The target is the Antitoxin SocA-like Panacea domain-containing protein from a Dysgonomonas species.

Target sequence: MCLGMTVNKDLIGNLIIYIVDYCKNISMPLYQTKLIKLLYLIDEESVRQNGTPITWLDYDVWQKGPVPSDIYLSKFPNLNKVNEYVSFEERSKKFLVVKKKEFNDSNFSEVDLEIIDKVLSVYGKKTSDELIEITHKPGSLWSKVVEEKNIKFSHENHTSDESIDFLQLIAADDKFKRFNYWAARECLETNLAL

Starting minibinder: MSKAEKIIKEIAEFVKENKDHETINMLNILLMAIKKGDKELLKEAFEYLTIALEEAIKRLAKRDPEKADELQKLFEELKKEFQ

Predicted structure:
């Protein structure tokens, strides 16, 4: 679902640059299919720790796991909302993520970067297929939506209109995290600006 | 602008330097509750702001104890406004 608000292109673009730099540092190319799983896992971890995702991207429930449709455009991969920051260059039927700018940390707190570094340290060396398997585990948000909505994927249908609901990661009695999620949404939707 | 609103804005300047989104969001909600006269939201927002701001002060104290003391003083002033 589109939330009816503009994604923070500068934040998301710089996060992708940060991930590109990480992958370069470990001598691993970053392809689009791996990038989108790492973005999901970063947002998931942020919700688990603090109650809010970092990017506020919407993730669609597809056969190969959660997919952020605002930045993943399979037909025209470079017409995404972050094209000022990165390009997706075709290499052997995959799309290599190439940065256009240097990383700028202006959107990220120390806590944000700690979460990002944690996720990259745990998942950054895994293959795209391994990451898909992680998002498919029983009890995952992806699995819950597939089961609850009775989603049937096939050779002809690899997508769905259903979305990940990060609120499901926050226990109903965790008042602080639930308030934090609500407050962040309220600020985004009403453009509250301190 | 009320005294509470001025203190909230001063606290916001401190926490923006650290890109503390959580605390900023709670300050925004507190300001909204004041402007709407929503007493239940005000009480709830202040409780959660207290948790967030105590952590922010602790983190700031590791880098800049003088600024952390200033932030603590602003927080004590804000507490008086809601007693």

All structures and binding changes described here were computed, not measured in the lab.

## Variant 1: Lys19Gln, Ile29Val, Tyr48Phe, Ile51Phe

The binder's loop residue Lys19 formed a salt bridge with target Asp105, and Ile29 in helix 2 lay against target Trp182, Ala183, Glu186 and Cys187. In binder helix 3, Tyr48 and Ile51 both touched target Phe176. Predicted binding went sharply downward from the starting design. Both new phenylalanines kept the old contacts, but Gln19 lost the salt bridge and the shorter Val29 no longer reached Glu186 or Cys187. Either loss may have mattered.

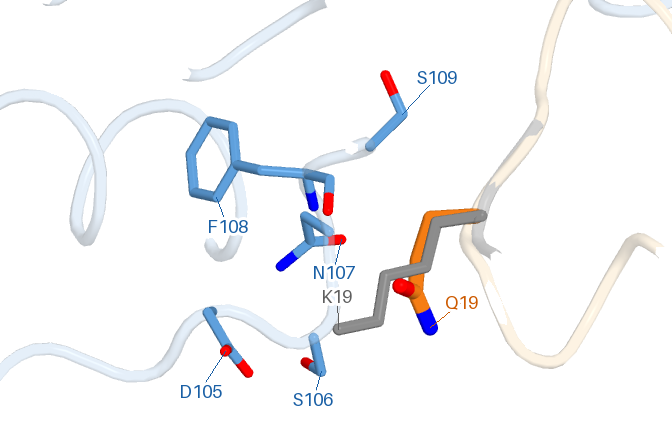
Lys19Gln beside target Asp105 through Ser109, with the old side chain gray, the new one orange and target residues blue. Here and below, any dashes link polar atoms that lie close in one sampled model; some don't hold up in repeat predictions, and the text doesn't count them.

## Variant 2: Asn28Lys, Met32Arg

In binder helix 2, Asn28 hydrogen-bonded to the backbone of target Leu194, while Met32 rested on target Glu186 and Leu192. The variant showed a gain in predicted affinity and became the running best, carrying both mutations forward. Lys28 shifted its hydrogen bond to the Leu192 backbone and also touched target Ala193. Arg32 kept methionine's contacts and added a salt bridge with Glu186. Long, positive side chains seemed to suit this acidic and hydrophobic patch, though neither was tested alone.

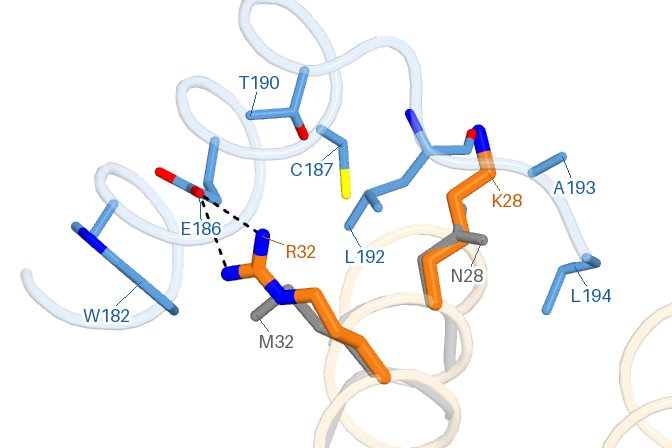
Asn28Lys and Met32Arg near target Glu186, Cys187 and Leu192 through Leu194.

## Variant 3: Lys19Gly, Glu22Asp, Lys28Tyr, Arg63Tyr

Binder Lys19 and Arg63 formed salt bridges with target Asp105 and Glu110, while binder Glu22 and Lys28 hydrogen-bonded to target Asn180 and Leu192. The prediction was a major setback, with no reliable placement of the binder. Removing two salt-bridge partners at once was a plausible cause.

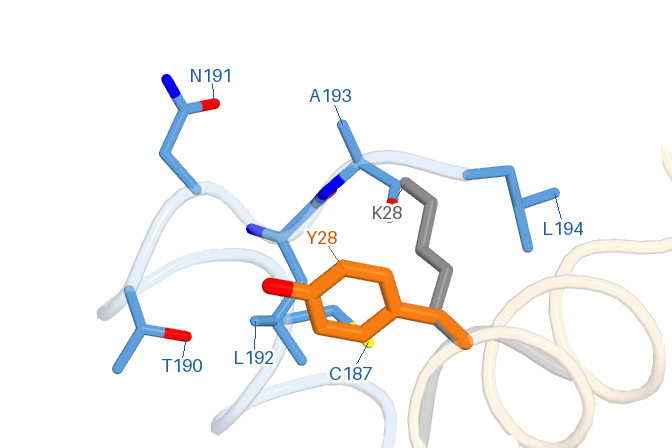
Lys28Tyr laid onto the earlier pose, near target Cys187 and Leu192 through Leu194.

## Variant 4: Arg32Leu, Leu41His, Glu44Tyr, Ala45Pro

Binder Arg32 paired with target Glu186. Along binder helix 3, Leu41 touched target Trp182, Glu44 touched target Phe179, and Ala45 grazed that same ring. Given these mutations, the binder was expected to bind far worse. Leu32 lost Glu186, and His41 and Tyr44 made no lasting target contact. Pro45 did meet Phe179, but proline may have strained the helix.

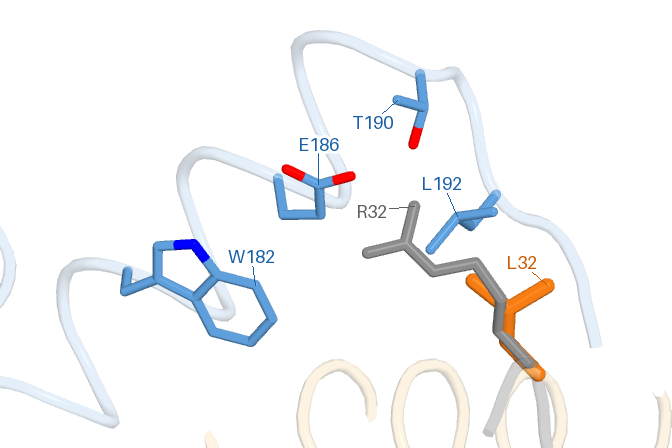
Arg32Leu near target Trp182, Glu186, Thr190 and Leu192.

## Variant 5: Lys19Val, Asn25Ser

Binder Lys19 held target Asp105 through a salt bridge and a backbone hydrogen bond, and Asn25 in helix 2 sat against target Ala183, Ala184 and Cys187. The computed call was that binding was steeply down. No trustworthy complex emerged. Valine's side chain can make neither of lysine's polar interactions, a possible explanation, although Ser25 could have contributed.

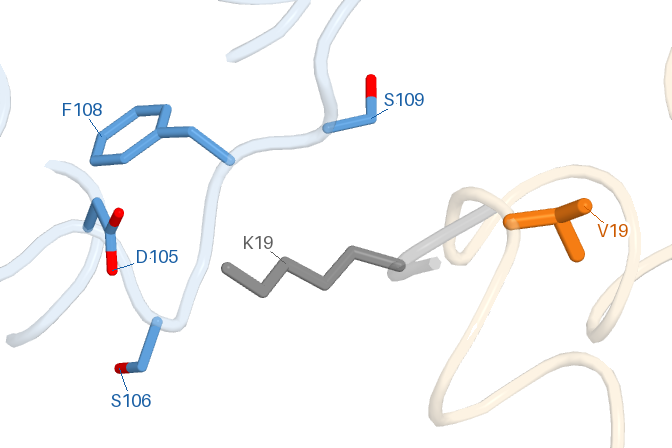
Lys19Val laid onto the earlier pose, near target Asp105, Ser106, Phe108 and Ser109.

## Variant 6: Leu27Glu, Ala45Glu

Binder Leu27 only brushed target Leu194, as Ala45 did target Phe179. Modelled binding fell far below the running best, and the binder's position became uncertain. Such light contacts explained little, but placing charges beside hydrophobic groups may have upset the interface or the binder's own fold.

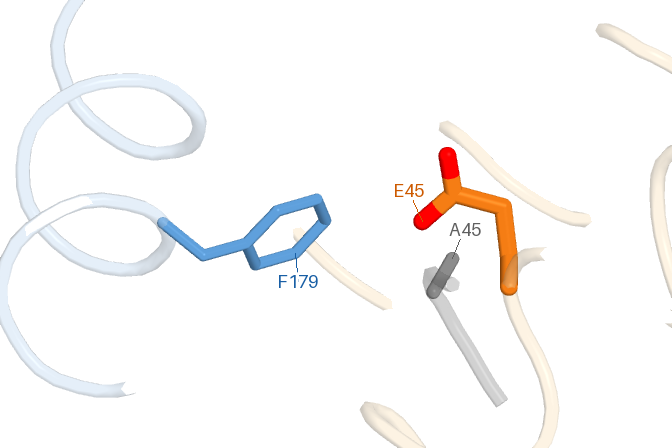
Ala45Glu laid onto the earlier pose, beside target Phe179.

## Variant 7: Met26Ala, Leu41Ile

Met26 in binder helix 2 lay against target Phe176, Phe179 and Asn180, and binder Leu41 touched target Trp182. The variant showed a loss in predicted affinity. Ala26 scarcely reached Phe179, and Ile41 had no stable target contact. Thinner hydrophobic coverage of the target's aromatic rings was the likely cost.

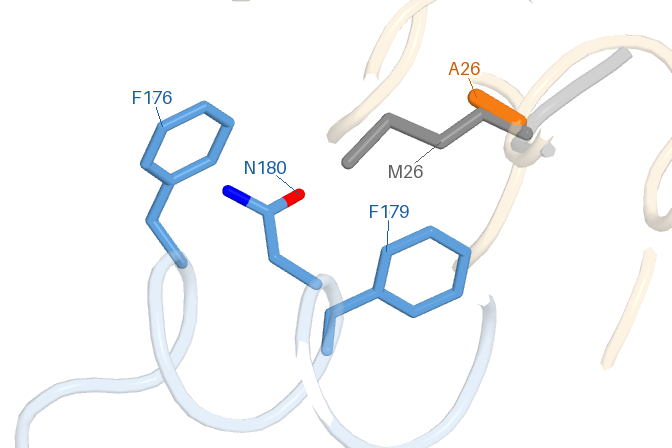
Met26Ala near target Phe176, Phe179 and Asn180.

## Variant 8: His21Lys, Met26Leu, Ala61Ser, Glu66Lys

His21 in binder helix 2 hydrogen-bonded to target Asp112 and the Asn107 backbone, and Met26 covered target Phe176, Phe179 and Asn180. Binder Ala61 and Glu66 made no consistent target contact. The prediction was an improvement, and all four mutations passed into the running best.

Lys21 kept the backbone bond and formed a salt bridge with Asp112. Leu26 touched only Phe179, but more fully than alanine had, and binder Glu22 switched its hydrogen bond from Asn180 to target Thr52. The new charge pair was an appealing explanation, though its effect was not isolated.

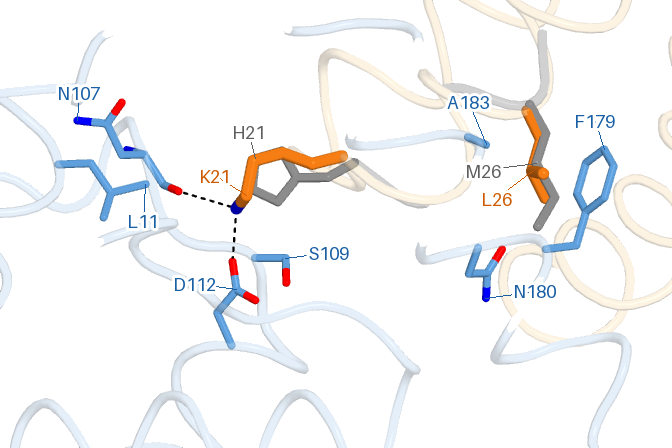
His21Lys and Met26Leu near target Asn107, Asp112, Phe179 and Asn180.

## Variant 9: Arg32Asn, Ala45Lys

Binder Arg32 still paired with target Glu186, and Ala45 now rested on target Phe179. Following these mutations, the binder was predicted to bind much less tightly. Asn32 lost the salt bridge and only skimmed target Leu192, while Lys45 stayed against Phe179. Both the missing charge pair and a bulky, charged replacement for alanine could have hurt.

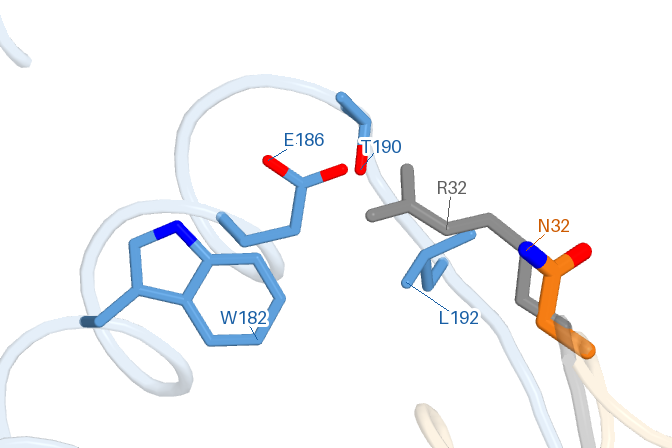
Arg32Asn near target Trp182, Glu186, Thr190 and Leu192.

## Variant 10: Ala12Tyr, Ile29Leu, Glu44Arg, Tyr48Phe

Ala12 in binder helix 1 touched target Leu194, and Ile29 lay along the target helix from Trp182 to Cys187. Binder Glu44 met target Phe179, as did Tyr48, which also reached target Lys175 and Phe176. With these mutations, the binder was expected to bind far worse. Leu29 traded target Glu186 for Phe179, and binder Leu41 slipped off that ring. The other three mutated positions kept their partners, so the contacts did not explain so large a drop.

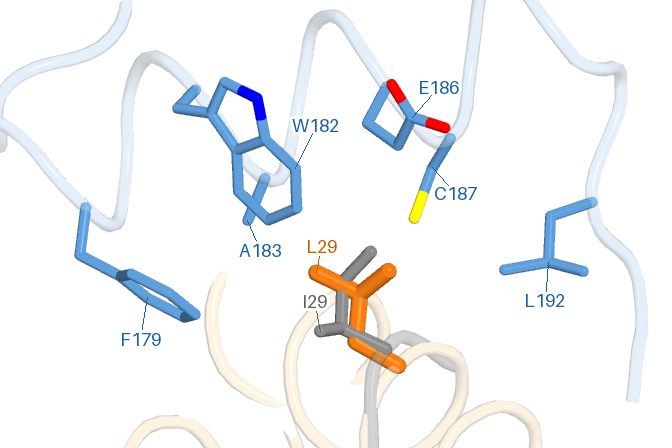
Ile29Leu near target Phe179, Trp182, Ala183, Glu186 and Cys187.

## Variant 11: Ile29Leu, Arg32Tyr, Glu44Tyr, Arg59Val

Binder Ile29 and Arg32 both met target Glu186, and Glu44 touched target Phe179. Arg59 in binder helix 3 formed salt bridges with target Glu110 and Glu114. Computed binding was far down, and no dependable arrangement was found. Removing both arginines took away the partners of three target glutamates, which probably contributed.

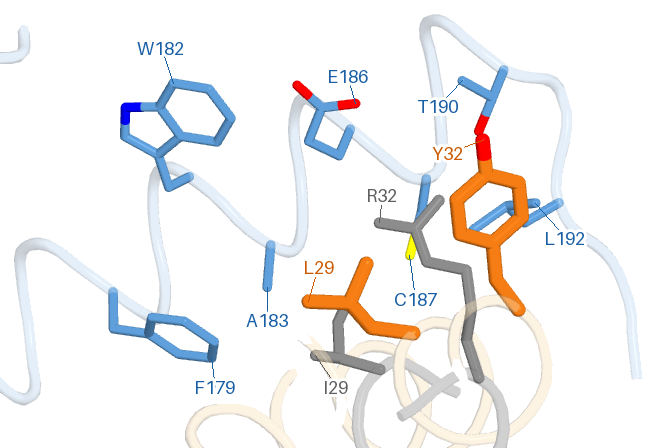
Ile29Leu and Arg32Tyr laid onto the earlier pose, near target Trp182, Glu186 and Leu192.

## Variant 12: Glu22His, Lys28Asn, Leu41Glu, Arg63Lys

Binder Glu22 and Lys28 hydrogen-bonded to target Thr52 and Leu192. Binder Leu41 covered target Phe179 and Trp182, while Arg63 just grazed target Glu110. The predicted direction for binding was sharply downward. His22 kept the Thr52 bond, Asn28 returned to the target's Leu194 backbone, and Lys63 remained peripheral. Glu41 barely reached Trp182, making the swap of leucine for a charge beside aromatic rings a leading suspect.

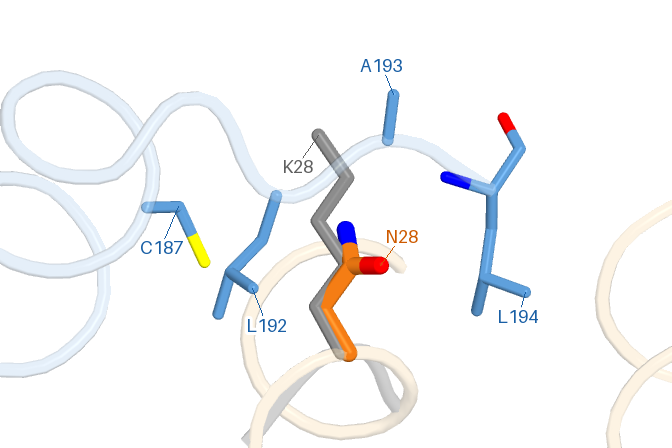
Lys28Asn near target Cys187, Leu192, Ala193 and Leu194.

## Variant 13: Lys16Val, Asn25Val

Lys16 in binder helix 1 lightly touched target Leu194, and Asn25 sat on target Ala183, Ala184 and Cys187. The variant showed a large loss in modelled affinity. Both valines kept those partners, although binder Ile24 lost Leu194. The contacts offered little explanation, but valine branches close to the backbone and may have fitted these helices poorly.

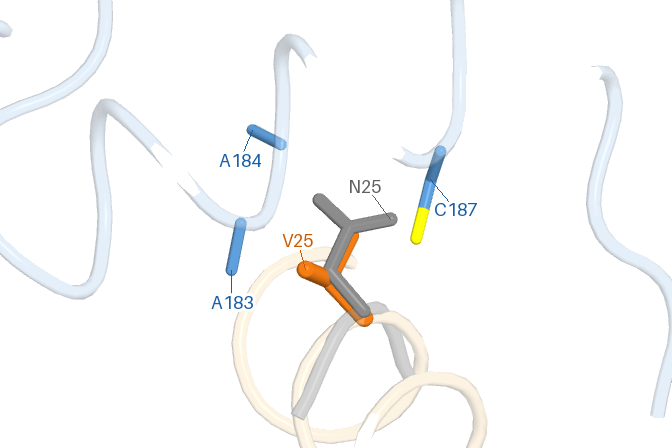
Asn25Val near target Ala183, Ala184 and Cys187.

## Variant 14: Glu22Ile, Asn25Ala, Leu60Ile, Ser61Ala

Binder Glu22 bonded to target Thr52 but lay near the like-charged target Asp112, and Asn25 touched target Ala183, Ala184 and Cys187. Binder Leu60 and Ser61 had no regular target partner. The change was predicted to be about neutral and was not kept. Ile22 nestled against target Asn50, Thr52 and Asn180, while Ala25 lost Cys187. Relief from charge repulsion may have offset the lost hydrogen bond and packing.

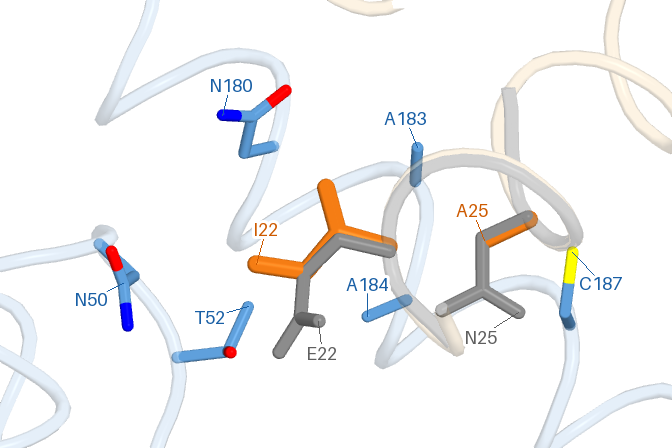
Asn25Ala and Glu22Ile near target Asn50, Thr52, Asn180, Ala183 and Ala184.

## Variant 15: Asp20Arg, Lys28Glu

The binder's loop residue Asp20 brushed target Ser109, and Lys28 lay along the target's tail, Leu192 through Leu194. Following these mutations, the binder was predicted to bind less tightly. Arg20 made only glancing contacts. Glu28 hydrogen-bonded to the backbones of target Ala193 and Leu194, but binder Ile29 lost target Glu186 and Cys187. The new bonds perhaps failed to compensate for that disturbed packing.

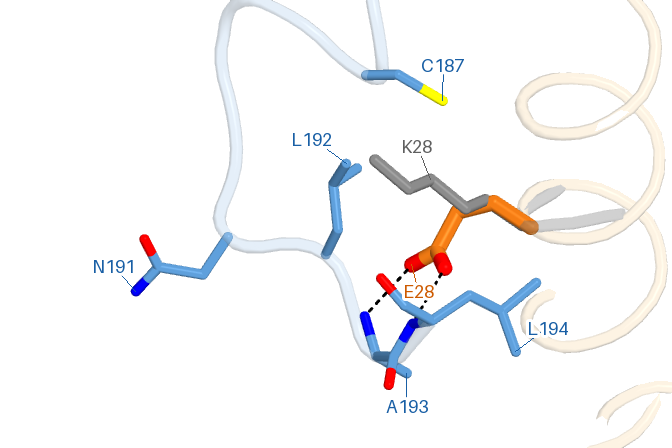
Lys28Glu near target Cys187 and Asn191 through Leu194.

## What the target wants

The overall best was variant 8, predicted to bind far better than the start. It carried His21Lys, Met26Leu, Asn28Lys, Met32Arg, Ala61Ser and Glu66Lys.

Final sequence: MSKAEKIIKEIAEFVKENKDKETINLLKILLRAIKKGDKELLKEAFEYLTIALEEAIKRLSKRDPKKADELQKLFEELKKEFQ

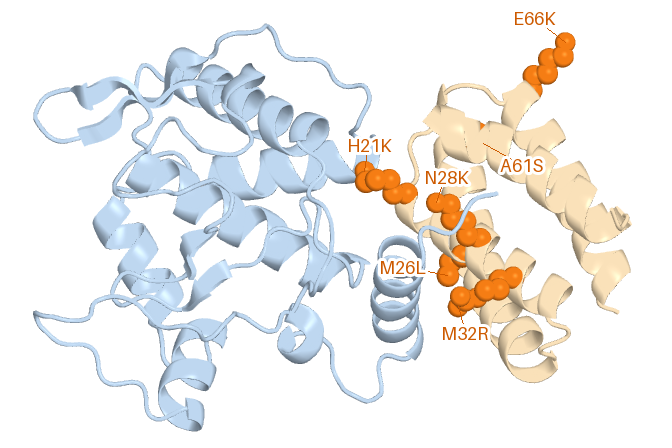
The final complex, with the target pale blue, the binder pale orange and side chains that differ from the start as orange spheres.

Because mutations always came in groups, the preferences at single positions are inferences. The predictions favored long, positive binder side chains facing the target's acids: Lys19 at Asp105, Lys21 at Asp112, Arg32 at Glu186, and Arg59 at Glu110 and Glu114. They also favored Lys28 along the target's tail. Against the target helix bearing Phe176, Phe179 and Trp182, they favored a largely hydrophobic binder surface made of Leu26, Ile29, Leu41, Ala45, Tyr48 and Ile51.

Binder positions 22 and 25 accepted isoleucine and alanine together, so there was some room for change. The predictions argued against removing the salt-bridging residues, shrinking binder positions 26 or 29, placing charges at 41 or 45, and introducing proline or valine into the interface helices.